Side-chain swaps in a minibinder against YfaE

A site built from loops poses an awkward chemical problem: its hydrophobic side chains, charges and exposed backbone lie on an uneven surface, and a binder must match both the shape and the polarity. Here the target is YfaE, the class I ribonucleotide reductase maintenance protein from Alteromonadales, and the binder is a helical protein of 66 residues. All structures and outcomes below are computed predictions, and none has been checked by experiment.

Target sequence: MKKLIKCKTQNGTFDVPFCDGKTILECLEEANLPTHSHCRDGFCGACRCKLKGGDIKYLIDPLAFMDDDEFLPCCSAAESDLSIEIE

Starting binder: QLIRLAKKMVEVFKQGDYEIFRDMLRYNKPSDEFFKLVLNQMIKEGFPEEKINLFIEIWKEFRSKQ

Structure prediction before any mutation:
């Protein structure tokens, strides 16, 4: 069964399936959620979201500054169902 | 971590990717101390004066918006 990403946005809450072999950002983009990106390589921070629950795995070592409750969808994958907040 | 991000900023700036560089500032909001670290690295790498001046101009522009 696919992992689900529960996404809180300014326009409501949406459930997005995590697609194996893709980043969390790519899955959010396929669902047409209001995400941001620029470098897509973990250093500019444009894709930053809040991780409210669940487990992620970084596919590369992220360089951007992050608070404890933040993560970078552009370089991470879901390891469980997730609850996130998109600004 | 700080030095790795600073070297990445120098790399991005060297390649002329100024819009990515501006996003790095916008989304990481570096301190003045961090800007000085990046500047020192640019000087060590022998950046030409016009690139150094552009970096300082962008830094001042970023601060004017804080």

Each variant is made from the running best and compared with it. Residues belong to the binder unless assigned to the target. The first running best is the starting design, which cannot be placed on YfaE with confidence.

The first variant, E19Y/M24I, alters two residues in helix 2, neither with a reliable target partner. It comes out behind in the prediction. Its placement is also uncertain, so contacts cannot explain the loss.

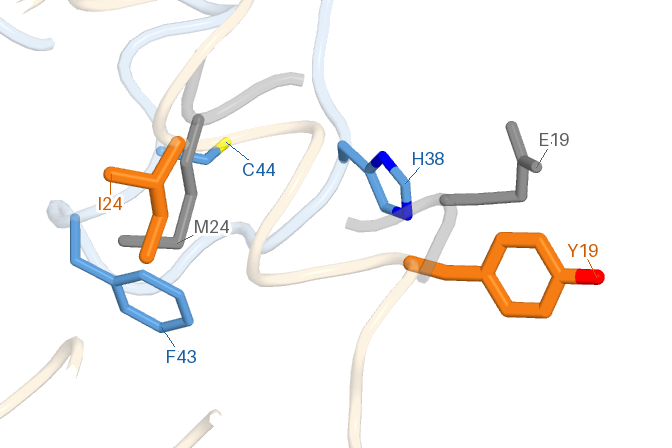
M24I and E19Y near target His38, Phe43 and Cys44, with old side chains in gray, new ones in orange and target residues in blue. Each close-up shows one of several predicted models, with close polar atoms joined by dashes; the text goes by what most predictions agree on, which may be fewer bonds.

Q1W/E19Y puts aromatic rings in place of the N-terminal Gln1 and of Glu19, whose contacts are undefined. This variant is predicted to bind worse. The added hydrophobic surface yields no settled position on the target, and the starting design stays.

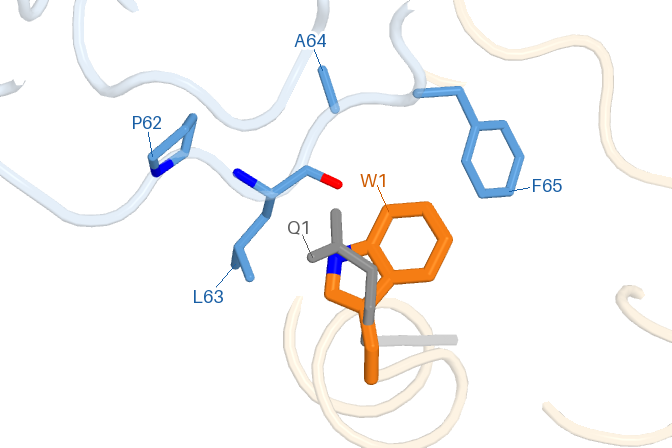
Q1W beside target Pro62, Leu63, Ala64 and Phe65.

K7R/I20L makes conservative swaps at Lys7 in helix 1 and Ile20 in helix 2, again without established partners. It comes out far ahead in the prediction and becomes the running best. The binder now has a defined position, with Leu20 against target His38, Cys39, Phe43 and Cys44, while Arg7 makes no lasting contact. Leucine branches farther from the backbone than isoleucine, which may suit both the helix and this patch, although the two swaps are not tested separately.

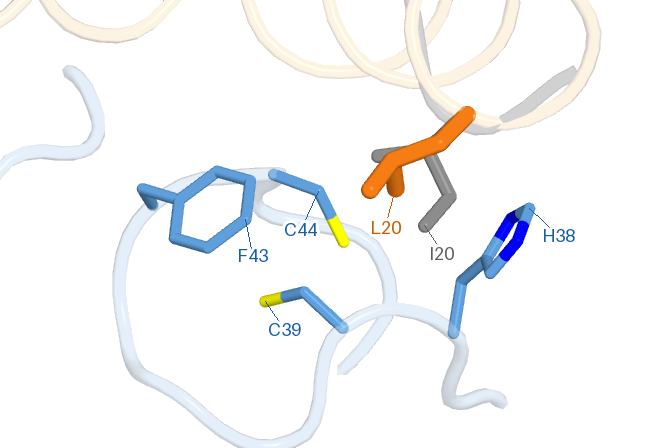
I20L with target His38, Cys39, Phe43 and Cys44.

K8A/Y27F shortens Lys8 in helix 1, which lies against target Phe43 and Leu63. It also removes the hydroxyl of Tyr27 in helix 2, which covers target Gly45 and Ala46 and hydrogen bonds through its backbone to target Arg48. The result is expected to be a much weaker binder. Phe27 keeps the tyrosine's contacts, whereas Ala8 loses touch with the target. The loss of lysine's long hydrocarbon stem is a plausible cause, though the hydroxyl may matter too.

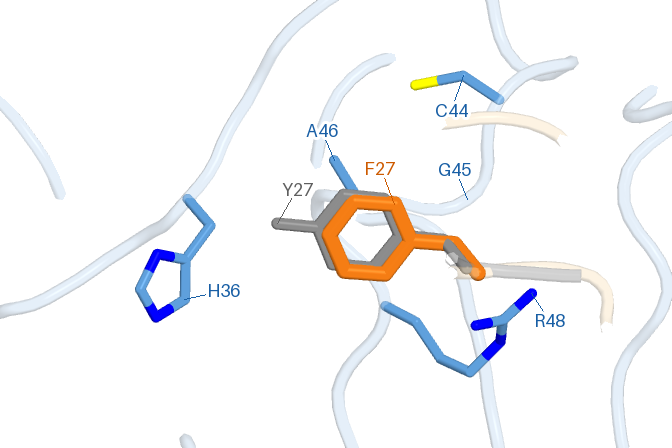
Y27F with target His36, Cys44, Gly45, Ala46 and Arg48.

Q1L/K8R/Y27S changes the same two interface residues along with Gln1, which hydrogen bonds to the backbone of target Pro62 and Leu63. The prediction puts it far behind, and it has no dependable placement. Leucine cannot form side-chain hydrogen bonds and serine offers little of a ring's surface, so either could contribute, as could the bulkier tip of arginine.

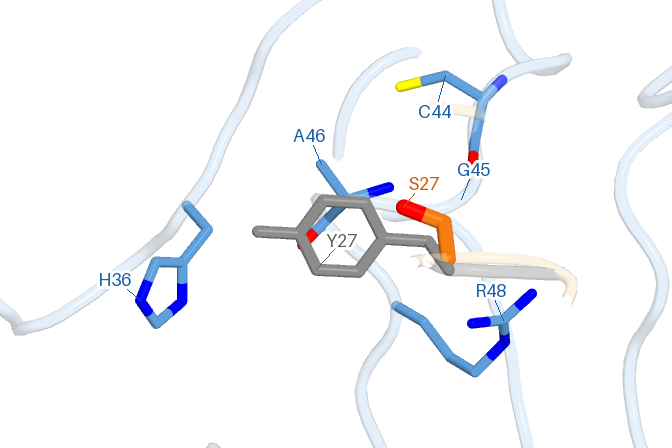
Y27S, laid onto the earlier design's pose, with target His36, Cys44, Gly45, Ala46 and Arg48.

Q1D/R4L/L5F replaces Gln1 and two residues in helix 1. Arg4 forms a salt bridge with target Asp61 and rests on target Leu63, while Leu5 meets target Leu63 and Phe65. The variant comes out about level in the prediction and is not kept. Asp1 makes no steady contact, Leu4 retains only the packing, and Phe5 extends to target Ala64. Asn28 trades a hydrogen bond to the backbone of target Phe43 for one to target Arg48, and Phe34 leaves target Phe65. The larger Phe5 may offset the losses, and the salt bridge appears dispensable in this combination.

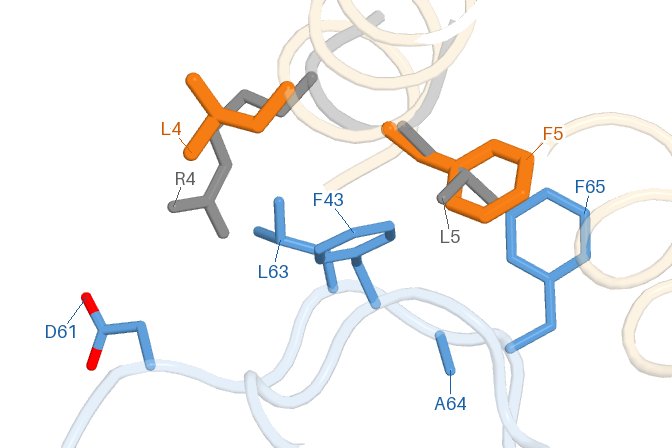
L5F and R4L with target Phe43, Asp61, Leu63, Ala64 and Phe65.

In Q1V/L5V/M24L, valines replace the hydrogen-bonding Gln1 and the hydrophobic Leu5, and leucine replaces Met24, which sits on target Phe43 and Cys44. Binding is predicted to be far worse, and the binder's position becomes uncertain. Valine is shorter than leucine and less suited to a helix, and leucine lacks methionine's flexible reach, so the packing may suffer in more than one place.

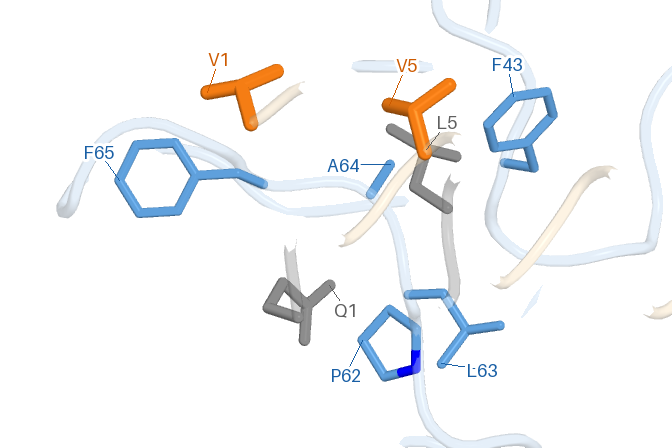
L5V and Q1V near target Phe43, Pro62, Leu63, Ala64 and Phe65.

Q1N/L2M/V12I shortens Gln1 and changes two helix 1 residues, Leu2 on target Phe65 and Val12 on target Phe43. It is predicted to bind better, and all three swaps carry forward. Asn1 keeps the hydrogen bond to the backbone of target Pro62 but not to that of Leu63, while Met2 and Ile12 meet the same rings as before. With no new partners, the gain may reflect a closer fit to those rings.

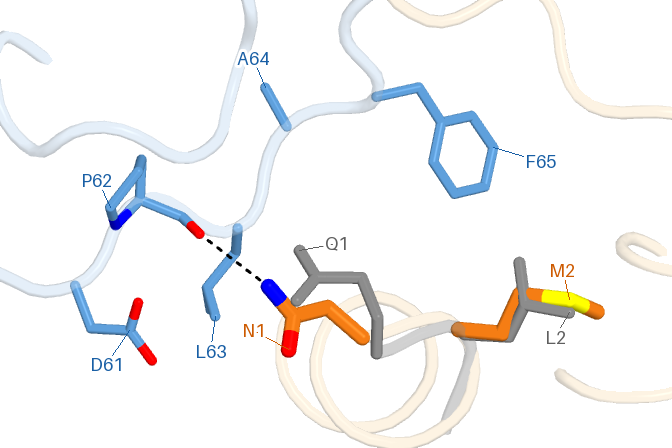
Q1N and L2M with target Asp61, Pro62, Leu63, Ala64 and Phe65.

R4A/Y27W/F34L involves Arg4, paired with target Asp61; Tyr27, over target Gly45 and Ala46; and Phe34 in helix 3, against target Phe65. It falls far behind in the prediction. Trp27 preserves the tyrosine's contacts, but Ala4 loses the salt bridge and only grazes target Leu63, and Leu34 has no stable partner. Thinner packing on this target loop is a likely cost.

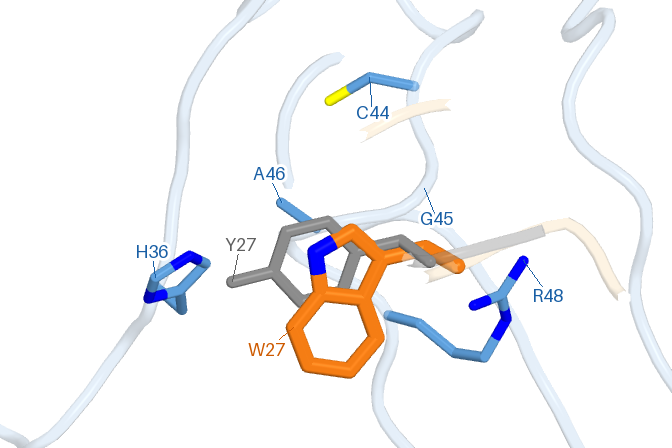
Y27W with target His36, Cys44, Gly45, Ala46 and Arg48.

R4I/M24L/Y27E again replaces Arg4 and Tyr27, now with Met24, the neighbor of target Phe43 and Cys44. A much weaker binder is expected, and no reliable arrangement of the complex emerges. Although target Arg48 is nearby, glutamate is probably a poor cover for target Gly45 and Ala46. The other swaps may share the responsibility.

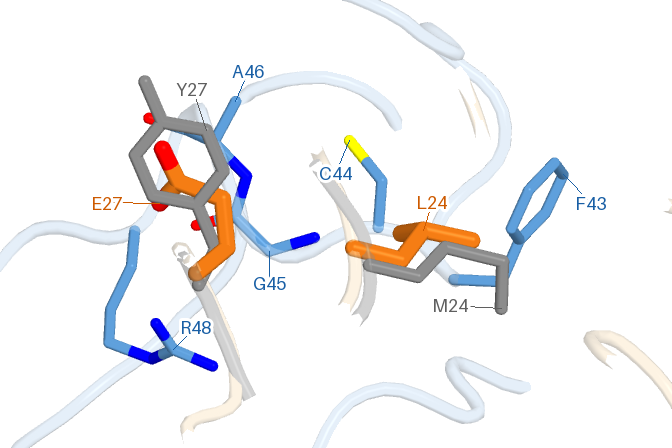
Y27E and M24L, laid onto the earlier design's pose, with target Phe43, Cys44, Gly45, Ala46 and Arg48.

Y27P/P30I exchanges that same ring for proline and replaces Pro30, a loop residue that brushes target Phe65. The variant is predicted to bind far worse and cannot be placed with confidence. Proline lacks the amide hydrogen used in helical bonding, so adding one to helix 2 while removing one from the following loop could distort the backbone.

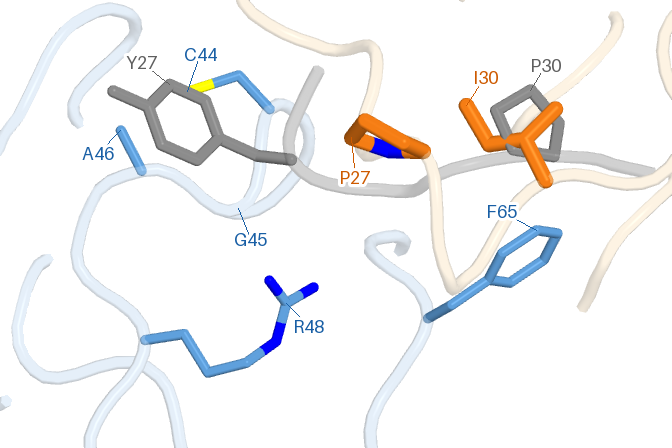
Y27P and P30I, laid onto the earlier design's pose, with target Cys44, Gly45, Ala46, Arg48 and Phe65.

F35Y/L37I alters Phe35 and Leu37 in helix 3, neither in steady contact with YfaE. It comes out ahead in the prediction and becomes the running best. The new residues also stay off the target, so contacts do not explain the gain. An effect on the binder's own packing is possible.

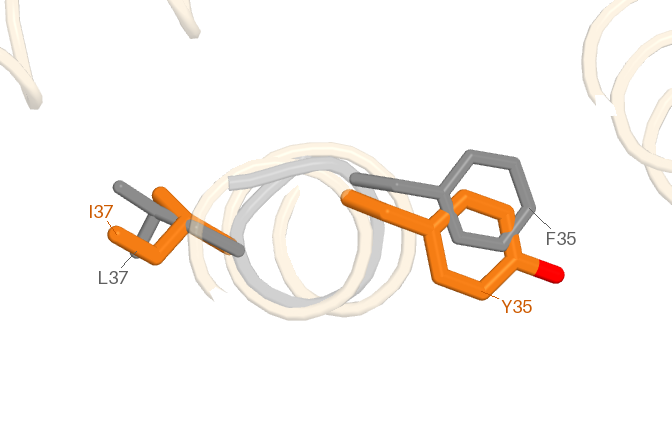
F35Y and L37I, with no target residue close enough to be drawn.

R4D/K8T removes two positive charges from helix 1, where Arg4 engages target Asp61 and Leu63, and Lys8 spans target Phe43 and Leu63. Predicted binding is much worse, with no settled placement. Asp4 would probably repel target Asp61, and threonine may be too short to supply the lysine's packing.

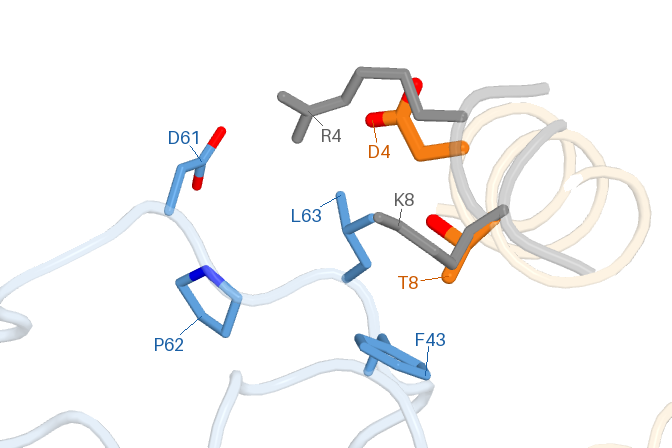
R4D and K8T, laid onto the earlier design's pose, with target Phe43, Asp61, Pro62 and Leu63.

F13V/E19S/E33R changes Glu19, which lightly touches target His38, and two residues off the interface, Phe13 in helix 1 and Glu33 in helix 3. The variant lands far behind in the prediction. Contacts at these positions are unchanged, yet Met2 parts from target Phe65 and Lys8 from target Leu63. This suggests an indirect effect, perhaps a shift of helix 1 once the bulk of Phe13 is gone.

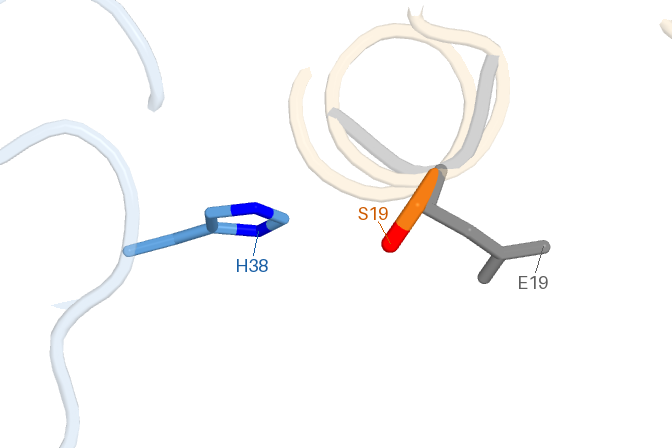
E19S beside target His38.

L5A/L20A/Y27N shrinks Leu5, on target Leu63 and Phe65; Leu20, on the patch around target Cys39; and Tyr27, on target Gly45 and Ala46. It is expected to be a far weaker binder, and its position is unresolved. Stripping hydrophobic surface from both helices probably leaves too little to bury against the target.

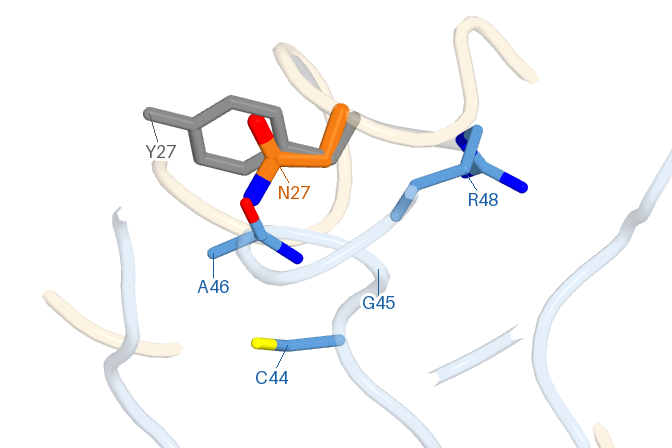
Y27N, laid onto the earlier design's pose, with target Cys44, Gly45, Ala46 and Arg48.

I12M/L20F puts longer side chains at Ile12 and Leu20, which both contact target Phe43. The prediction places it far behind, without a trustworthy binding geometry. A rigid phenyl ring may crowd the space that leucine fills, although the more flexible Met12 could also carry a cost.

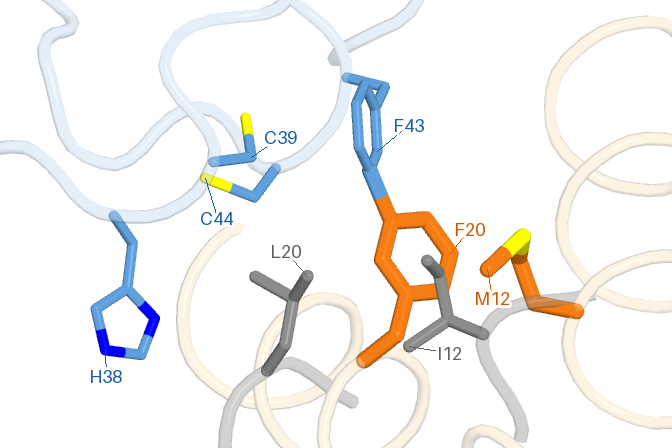
L20F and I12M with target His38, Cys39, Phe43 and Cys44.

E19S/F21V/F62Y combines the swap of Glu19, at the edge of target His38, with changes to Phe21 in helix 2 and Phe62 in helix 4, which have no regular target partners. It is expected to be a stronger binder and becomes the running best. Ser19 still only grazes target His38, and Val21 and Tyr62 stay off the interface, but Leu5 gains packing against target Phe43 and Asn28 against target Phe65. The helices may have settled differently. Since E19S also occurs in a variant that falls far behind, its companions evidently matter.

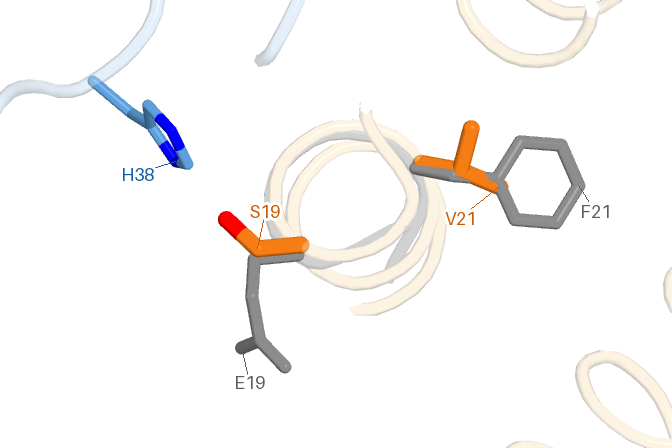
E19S and F21V with target His38.

D23A/Y27M replaces Asp23 in helix 2, which lies against target His38 and hydrogen bonds to it, and the Tyr27 ring over target Gly45 and Ala46. It is predicted to bind far worse, and its placement is doubtful. Alanine cannot keep that hydrogen bond and methionine lacks a flat face, so either loss could be responsible.

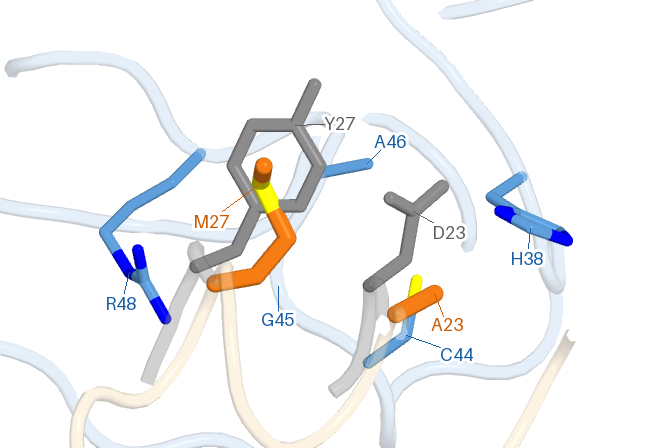
Y27M and D23A, laid onto the earlier design's pose, with target His38, Cys44, Gly45, Ala46 and Arg48.

S19E/L20I/Q41E reverts Ser19, beside target His38, and Leu20, on target His38, Cys39, Phe43 and Cys44. It also changes Gln41, off the interface in helix 3. The variant comes out far behind in the prediction. Ile20 loses both cysteines and Met2 leaves target Phe65, although Asn28 gains a hydrogen bond to target Arg48. Together with K7R/I20L, this suggests that leucine's shape matters at position 20, though neither variant isolates it.

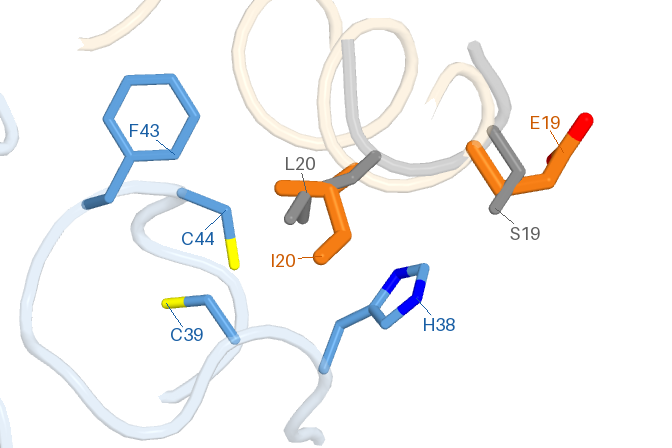
L20I and S19E with target His38, Cys39, Phe43 and Cys44.

The overall best is the design reached with E19S/F21V/F62Y. It differs from the start by Q1N/L2M/K7R/V12I/E19S/I20L/F21V/F35Y/L37I/F62Y, has a confidently modelled interface and is predicted to bind far better.

Final binder: NMIRLARKMVEIFKQGDYSLVRDMLRYNKPSDEFYKIVLNQMIKEGFPEEKINLFIEIWKEYRSKQ

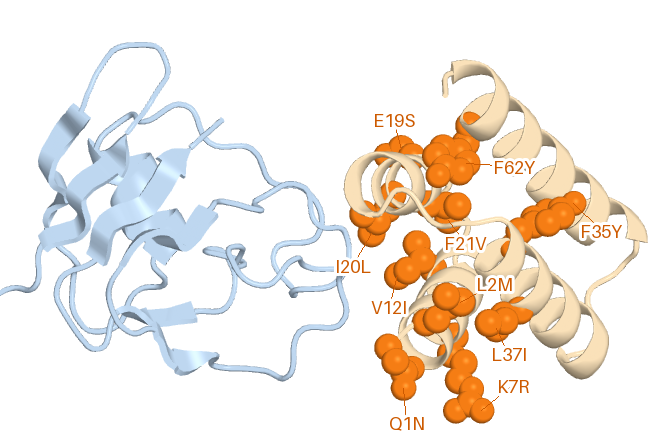
The whole final complex, with the target in pale blue, the binder in pale orange and side chains that differ from the start as orange spheres.

The predictions favor a binder that covers target Phe43, Leu63 and Phe65 with hydrophobic side chains of sufficient reach. Met2, Leu5, Ile12, Met24 and Phe34 provide that cover, helped by the long stems of Arg4 and Lys8. They favor leucine at position 20, reaching target Cys39 and Cys44, and an aromatic ring at position 27 over target Gly45 and Ala46. Only aromatic replacements for Tyr27 retain a defined complex, and even those variants fall far behind, though always with other swaps present. Polar contacts complete the interface: Asp23 bonds to target His38, Asn28 to the target backbone, and the Tyr27 backbone to target Arg48, while Arg4 forms a seemingly replaceable salt bridge with target Asp61.

The predictions disfavor combinations that trim the packing residues, put isoleucine or phenylalanine at position 20, introduce proline into helix 2, or set an acid at position 4, opposite target Asp61. Swaps away from the interface accompany both gains and large losses, so the residues that support the binding helices also deserve care.